The target is an ABM domain-containing protein from Actinomycetota.

Target sequence: MIAIVSHAWLLDDDPNARADAYSRITADFEAVHATIAGYRGRRLLHGNDDPRHIVNIRFFDRVEDYDELVAHPDYATWIARLSEHIEPRDPQKEILTLLLATDR

Starting minibinder sequence: QSLEEAFLDLMREALSDDDLSDEERDELIELYEEFEEAAERYKKGKGGNSRRASEEMEYQIQKLASFKRKIARRRRRQ

The predicted pose of the binder on its target:
């Protein structure tokens, strides 16, 4: 299982409203992610110390499942919608192997 | 729609008014050229190279969205 960790910085005119919009847009496009058989869910996080900061953690069985998502015909619509709420930044994605998960 | 189609749609929206300055048109052309270079790498690449190229395409989409906001602010002042 792998994690794709994405970082974004919201436009600073109203970061809380931007975070809400970012979250709703992401929820609206969850069905696109769910079409990928190896998709295992997400954690969308909003910065406590920096209210502009968004961290989106997505889990896949394999990195090829993420590649399949990126190629999905509706994925780019999600990216375009999110782009209305964030500042342009150099790519901020990391690919990590899940070593341990503990849940309560 | 693909990342390429999404970029082209945003570009068409930016061009919906013929009032862009020469400097603004040059900036848009540069964004397009950078996007197309990344799109070619995405089509030809495999694994990590293809992933880096798609990240660059997303970055150009963000920059184009920012360009559109700049143009909209200028238009409101006119």
């Amino acid at each position: 299982m792998i994690a794709i960790v994405s970082h974004a910085w919201l436009l600073d005119d109203d970061p809380n409203a931007r975070a809400d919009a970012y979250s709703r847009i992401t929820a609206d496009f969850e069905a696109v992610h769910a079409t990928i058989a190896g998709y295992r869910g997400r954690r969308l996080l909003h910065g406590n110390d920096d209210p502009r900061h968004i961290v989106n953690i997505r889990f896949f069985d394999r990195v090829e499942d993420y590649d399949e998502l990126v190629a999905h015909p509706d994925y780019a619509t999600w990216i375009a919608r999110l782009s209305e709420h964030i500042e342009p930044r150099d790519p901020q994605k990391e690919i990590l192997t899940l070593l341990l998960a503990t849940d309560r | 729609q693909s990342l390429e189609e999404a970029f082209l749609d945003l570009m068409r929206e930016a061009l919906s008014d013929d009032d862009l300055s020469d400097e603004e048109r040059d900036e848009l052309i540069e964004l397009y050229e950078e996007f197309e270079e990344a799109a070619e790498r995405y089509k030809k690449g495999k694994g990590g190279n293809s992933r880096r190229a798609s990240e660059e395409m997303e970055y150009q989409i963000q920059k184009l969205a920012s360009f559109k906001r700049k143009i909209a602010r200028r238009r409101r002042r006119q």

Every structure and binding effect described here was predicted by computation, not measured.

## Step 1

Bottom line on p.Ala6Leu/p.Leu10Phe/p.Glu58Trp: much poorer predicted binding than the parent sequence, here the starting design. In the binder's third helix, Glu58 had touched target Ile79 and formed a salt bridge with target Lys93. Tryptophan reached target Ile86 as well but could not pair with the lysine. In the first helix, Leu6 met target Ala80 instead of Ala76, Phe10 found no lasting partner, and nearby Gln1 lost its hydrogen bonds.

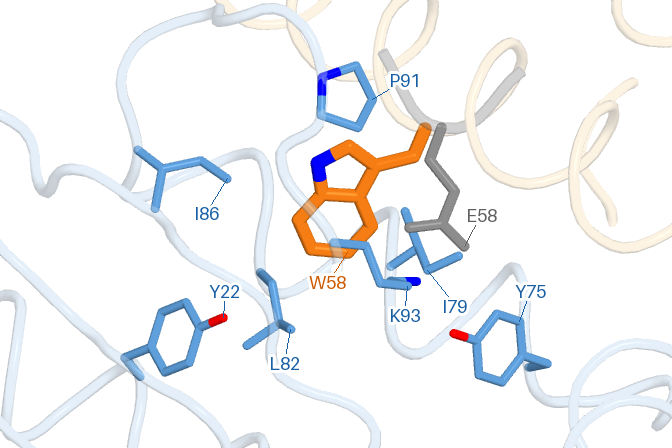
Position 58 in p.Glu58Trp, with the old side chain gray, the new one orange, and target residues, including Ile79, Ile86 and Lys93, blue. These views use one predicted model apiece and draw its polar contacts as dashes; the text follows the consensus of the predictions, so the two can differ.

## Step 2

The p.Ala6Val/p.Gln62Met variant seemed, in the prediction, to bind more strongly than the parent sequence. Val6 kept the contact with target Ala76. Met62 gave up glutamine's hydrogen bond to the target's Arg89 backbone but added Pro91 to its contacts with Ile86 and Pro88. A flexible, nonpolar side chain plausibly suited this proline-rich loop, although either substitution could have supplied the gain. Binder Arg52 also acquired a salt bridge with target Asp90. This variant became the parent sequence.

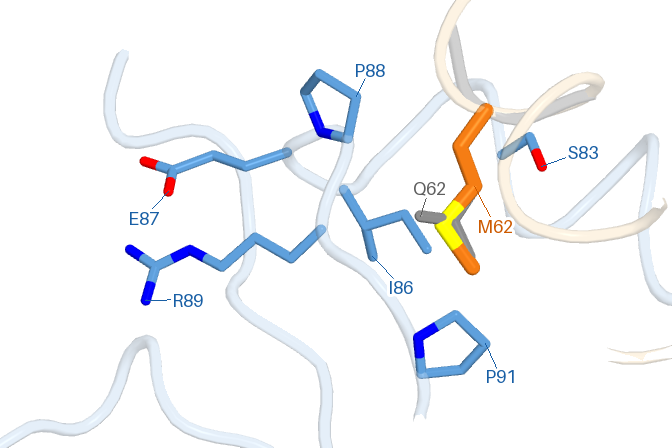
The p.Gln62Met substitution beside target Ile86, Pro88, Arg89 and Pro91.

## Step 3

The modelled interface of p.Glu55Asp/p.Tyr59Leu was likely as good as that of the parent sequence, which was retained. In the third helix, Glu55 had sat near the like-charged target Asp90, whereas the shorter Asp55 avoided it and formed a salt bridge with target Lys93. Leu59 kept target Pro88 and Arg89 but lost tyrosine's reach to Asp90 and Pro91. Gain and loss may have cancelled.

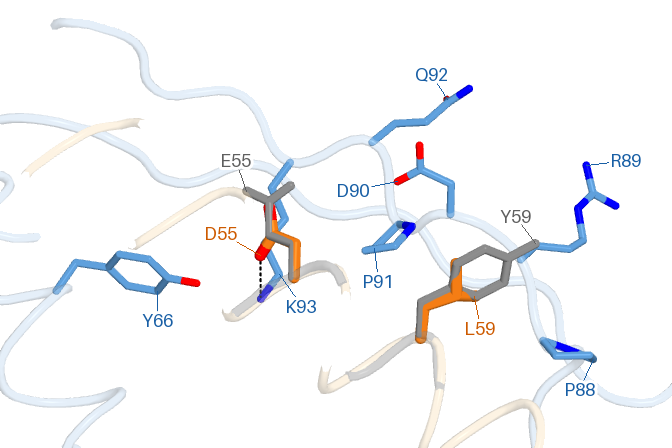
The p.Glu55Asp/p.Tyr59Leu substitutions with target residues Pro88 to Lys93.

## Step 4

With p.Arg52His/p.Glu58Tyr/p.Tyr59Lys in place, predicted binding was far weaker than for the parent sequence. The variant could not be placed reliably on the target, so its contacts were unknown. The replaced residues had supplied salt bridges to target Asp90 and Lys93 and an aromatic ring against the proline-rich loop.

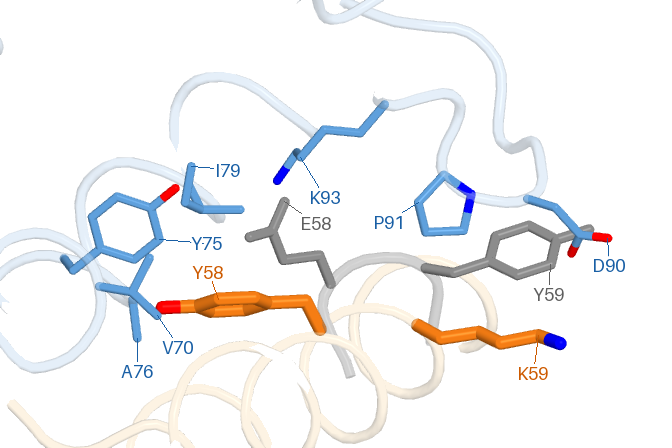
The p.Glu58Tyr/p.Tyr59Lys substitutions near target Ile79, Asp90 and Lys93.

## Step 5

Against the parent sequence, p.Ser54Thr/p.Glu58Asp/p.Ser66Gly lost heavily on predicted affinity. Thr54 made firmer contact with target Val70. Asp58 kept the negative charge but lost glutamate's bonds to target Tyr75 and Lys93, suggesting that length mattered too. Gly66 gave up serine's contact with target Pro88, and glycine also tends to destabilize helices.

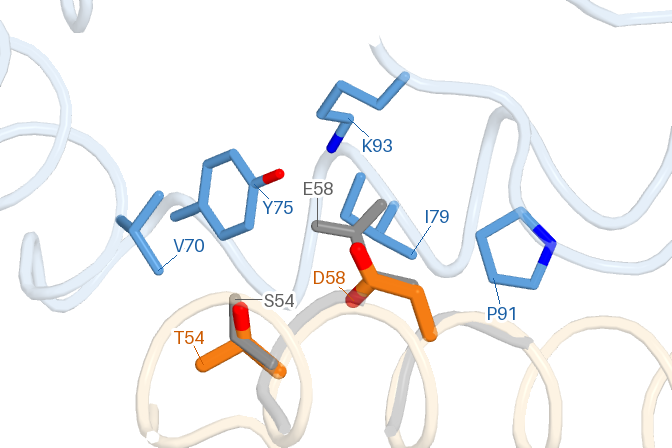
The p.Ser54Thr/p.Glu58Asp substitutions with target Val70, Tyr75, Ile79 and Lys93.

## Step 6

Bottom line on p.Glu58Leu/p.Tyr59Met: much poorer predicted binding. The binder shifted on the target. Leu58 lay against target Val70 and Tyr75 instead of bridging to Lys93, and Met59 retained only Pro91 from the target loop. Binder Glu55 took over the pairing with Lys93, apparently without making up for these losses.

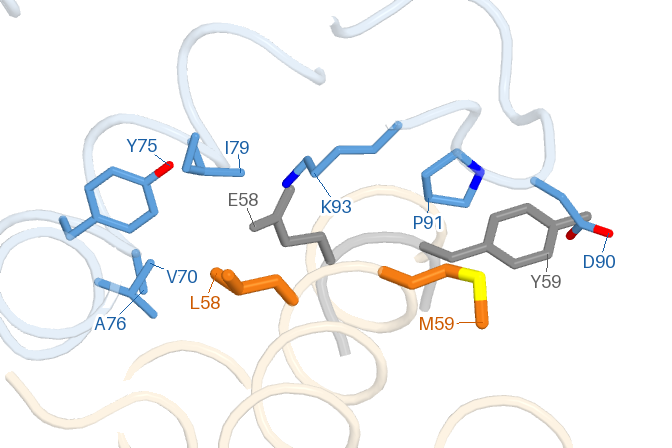
The p.Glu58Leu/p.Tyr59Met substitutions near target Val70, Tyr75, Pro91 and Lys93.

## Step 7

The p.Arg52Lys/p.Glu55Asp variant appeared to bind about as strongly as the parent sequence in the model, and was not carried forward. Lys52 did not maintain arginine's salt bridge to target Asp90, while Asp55 again paired with target Lys93. The Arg52 bridge therefore looked dispensable, at least alongside Asp55.

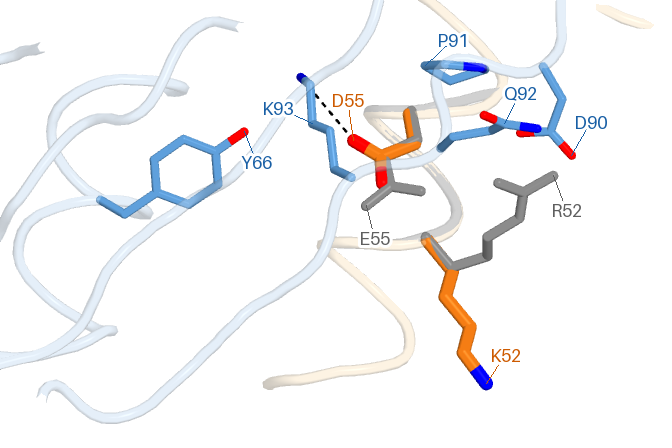
The p.Arg52Lys/p.Glu55Asp substitutions with target Asp90 and Lys93.

## Step 8

The computed interface of p.Met62Tyr/p.Ala65Tyr/p.Ser66Trp was likely far worse than that of the parent sequence. All three aromatics extended their reach on the target: Tyr62 to Ile79 and Ser83, Tyr65 to Ala80 and Glu84, and Trp66 to Leu11 and Glu87. However, Tyr62 lost target Pro91, and binder Arg69 lost its hydrogen bond to the target's Ser83 backbone. So much bulk may have kept the third helix from seating properly.

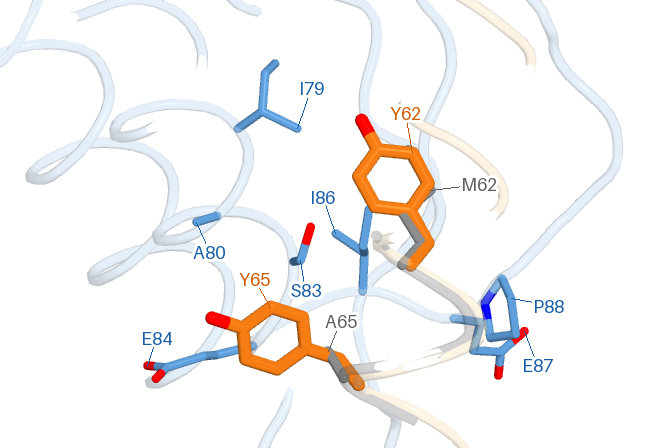
The p.Met62Tyr/p.Ala65Tyr substitutions against target Ile79, Ser83, Glu84 and Pro88.

## Step 9

With p.Arg52Asn/p.Tyr59Ile/p.Arg69Lys in place, binding was predicted to be much weaker than for the parent sequence. Late in the third helix, Arg69 had touched target Leu11 and hydrogen-bonded to the backbone of target Ser83 and Ile86. Lysine, lacking arginine's broad guanidinium group, lost these contacts and sat near the positively charged target Arg18. Asn52 also lost the bridge to target Asp90, and Ile59 lost target Pro88 and Arg89.

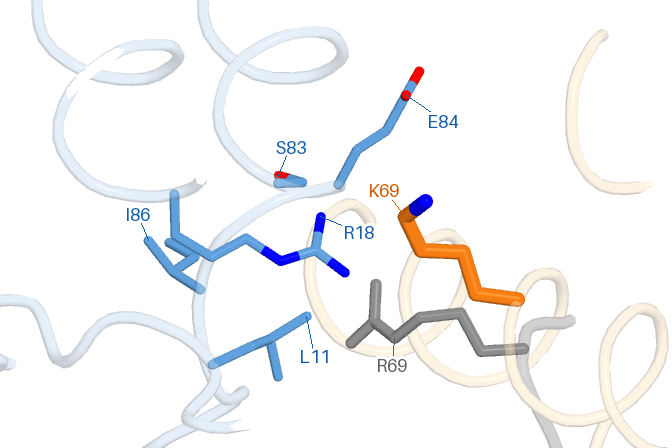
The p.Arg69Lys substitution among target Leu11, Arg18, Ser83, Glu84 and Ile86.

## Step 10

Against the parent sequence, p.Tyr42His/p.Arg76Ala tied on predicted affinity and was not kept. Tyr42, in the second helix, had only grazed target Val70 and Ala71, and His42 made no lasting contact. Binder position 76 engaged the target with neither side chain. Both sites appeared peripheral.

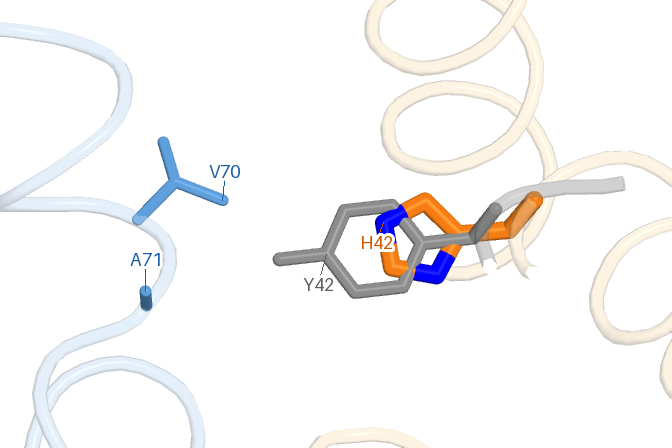
The p.Tyr42His substitution near target Val70 and Ala71.

## Step 11

Bottom line on p.Arg52Ser/p.Tyr59Val/p.Lys63Tyr: a large drop in predicted binding. Ser52 lost the bridge to target Asp90, and the short Val59 no longer reached target Pro88 or Arg89. One helical turn along, Tyr63 covered both and hydrogen-bonded to Asp90, where lysine had only brushed Pro88. Moving the ring did not rescue this combination, in which binder Met62 also lost target Pro91.

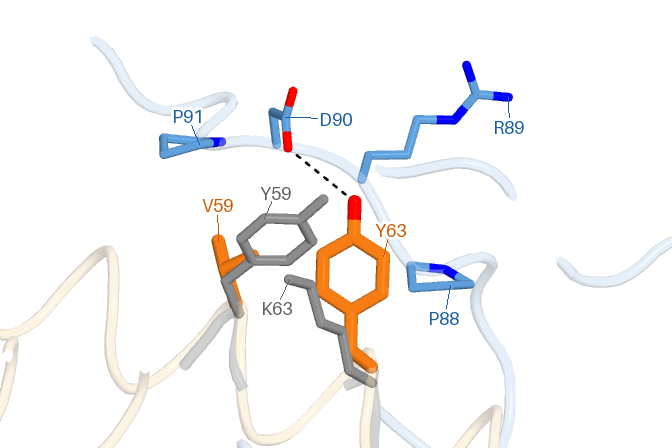
The p.Tyr59Val/p.Lys63Tyr substitutions along target residues Pro88 to Pro91.

## Step 12

The p.Val6Ala/p.Tyr59Trp variant seemed to bind less strongly than the parent sequence in the prediction. Ala6 only skimmed target Ala76, which valine had contacted firmly. Trp59 stayed against target Arg89, Asp90 and Pro91, but exchanged its packing with Pro88 for a hydrogen bond to that residue's backbone. Either the smaller residue or the larger ring could have been responsible.

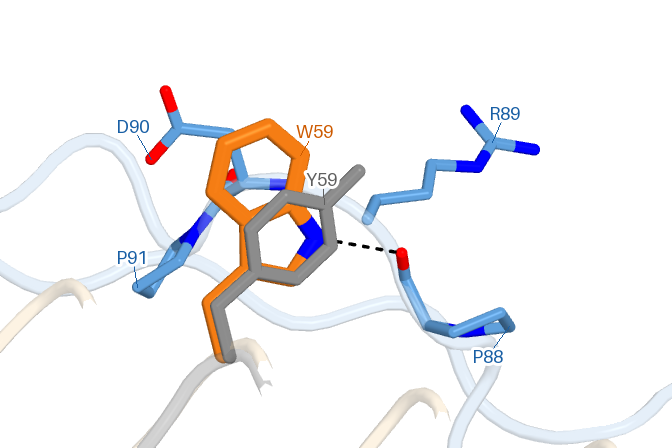
The p.Tyr59Trp substitution beside target Pro88, Arg89, Asp90 and Pro91.

## Step 13

The predicted interface of p.Glu58Ile/p.Ala65Glu was likely much worse than that of the parent sequence. Ile58 touched target Tyr75 and Ile79 but could form neither glutamate's hydrogen bond nor its salt bridge. Glu65 brought a negative charge beside target Glu84, and binder Arg69 lost its bond to the target's Ser83 backbone. Lost attraction and added repulsion probably combined.

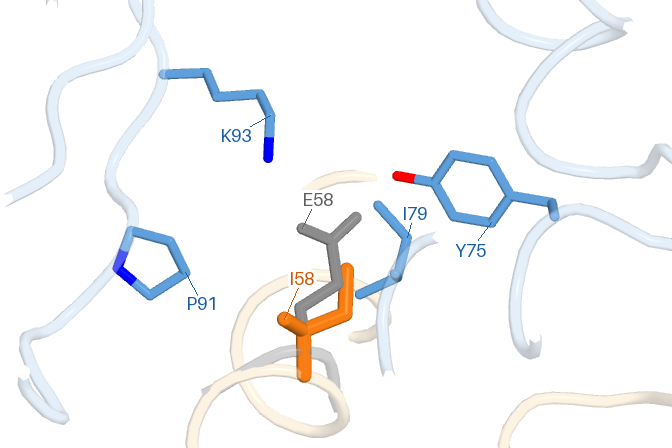
The p.Glu58Ile substitution with target Tyr75, Ile79 and Lys93.

## Step 14

With p.Ser2Ala/p.Tyr42Val/p.Arg52Glu in place, modelled binding was far weaker than for the parent sequence. Ala2 settled against target Pro73, while neighboring Gln1 lost its backbone hydrogen bond to that proline. Neither Val42 nor Glu52 held a contact. Reversing the charge at position 52 may have been unfavorable near target Asp90, but the contacts did not fully explain so large a drop.

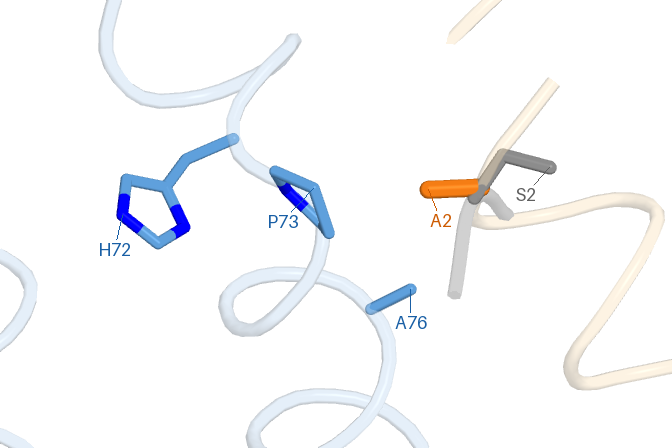
The p.Ser2Ala substitution near target His72, Pro73 and Ala76.

## Step 15

Against the parent sequence, p.Arg51Ser/p.Glu55Asp/p.Ala65Glu lost by a wide margin on computed affinity. In the third helix, Arg51 had touched target Val63 and formed a salt bridge with target Asp67. Serine offered only a hydrogen bond to Asp67 and a contact with target Tyr66. Glu65 again sat beside target Glu84. Asp55, paired with target Lys93, had been tolerated twice, so the other two substitutions were likelier causes.

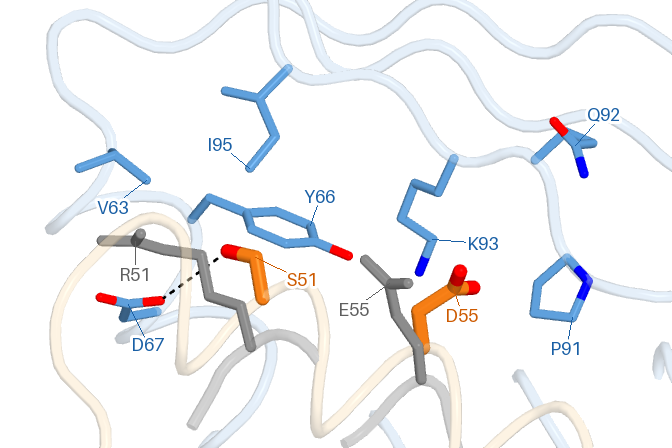
The p.Arg51Ser/p.Glu55Asp substitutions with target Val63, Tyr66, Asp67 and Lys93.

## Step 16

Bottom line on p.Leu3His/p.Glu55Asp/p.Ala65Val: improved predicted binding. His3, in the first helix, kept target Ala76 but lost Ile79. Asp55 again traded proximity to target Asp90 for a salt bridge with Lys93. Val65 touched target Ser83 and Glu84 without bringing a like charge, and binder Ile61 and Met62 gained contacts with target Ala80 and Ser83, respectively. A snugger fit along this target helix was a plausible explanation, though no substitution was tested alone. This variant became the parent sequence.

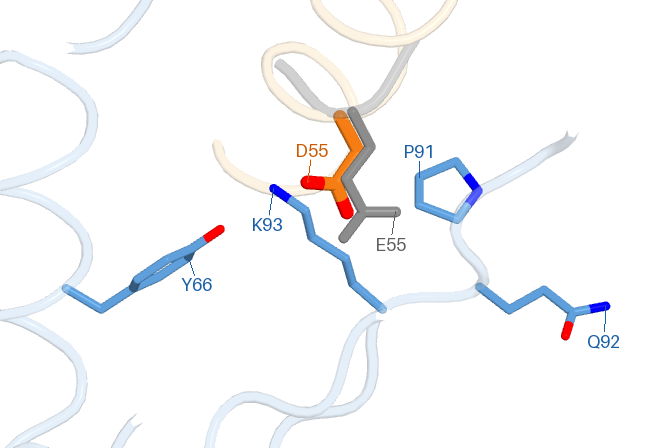
The p.Glu55Asp substitution near target Pro91, Gln92 and Lys93.

## Step 17

The p.Gln1Leu/p.Ser2Ile variant appeared, by prediction, to bind less strongly than the new parent sequence. In the binder's N-terminal loop, Ile2 gained a contact with target Pro73, but Leu1 lost the backbone hydrogen bond to it. Since that bond needs no particular side chain, the pair probably repositioned the terminus.

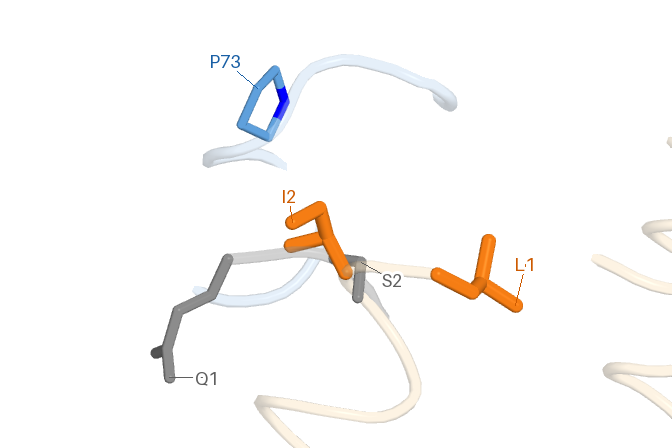
The p.Gln1Leu/p.Ser2Ile substitutions at target Pro73, with the old binder overlaid on the new pose.

## Step 18

The modelled interface of p.Gln1Leu/p.Arg51Glu/p.Arg69Phe was likely far worse than that of the parent sequence. Leu1 kept the backbone bond to target Pro73 this time, so leucine itself did not preclude it. Glu51 faced target Asp67 with a like charge and lost arginine's contacts with target Val63, Tyr66 and Ile95. Phe69 touched target Glu84, but its ring could not replace arginine's hydrogen bonds to the target backbone.

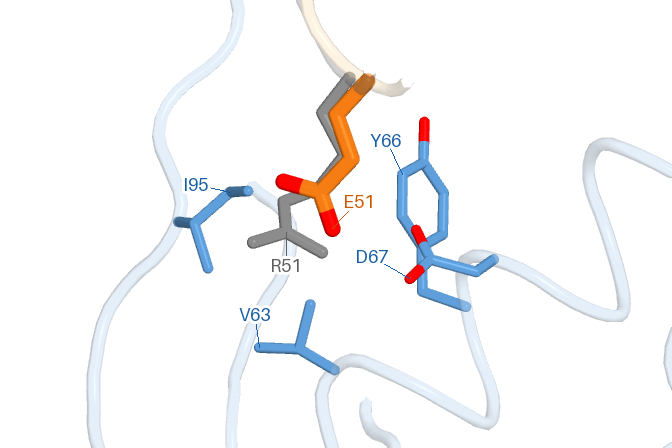
The p.Arg51Glu substitution with target Val63, Tyr66, Asp67 and Ile95.

## What the predictions favored

The best design came from step 16 and differed from the start by p.Leu3His/p.Ala6Val/p.Glu55Asp/p.Gln62Met/p.Ala65Val. Its interface was predicted with confidence.

Final sequence: QSHEEVFLDLMREALSDDDLSDEERDELIELYEEFEEAAERYKKGKGGNSRRASDEMEYQIMKLVSFKRKIARRRRRQ

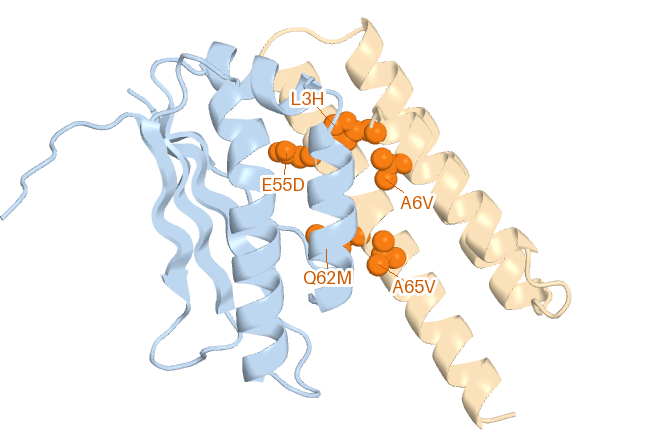
The final complex, with the target pale blue, the binder pale orange, and side chains that differ from the start as orange spheres.

The binder's third helix carried most of the interface. The predictions favored Arg51 opposite target Asp67, Glu58 reaching across target Ile79 to Lys93, and Arg69 bonding to the target backbone at Ser83 and Ile86. Every variant that replaced one of these fared far worse, although each carried other substitutions too. Position 55 suited an acidic residue near target Lys93.

Between these anchors, the predictions favored Tyr59 and Met62 against the target's proline-rich loop, with Leu59 tolerated alongside Asp55. Modest nonpolar side chains, Val6 and Val65, suited the target helix at Ala76 and Ser83, while Ser66 fitted against target Pro88. The binder's N-terminal backbone bond to target Pro73 also looked worth preserving, whereas binder positions 42 and 76 seemed peripheral.

The predictions argued against acidic residues facing target Asp67 or Glu84, a shorter or uncharged side chain at binder position 58, and bulky aromatics placed together at binder positions 62, 65 and 66.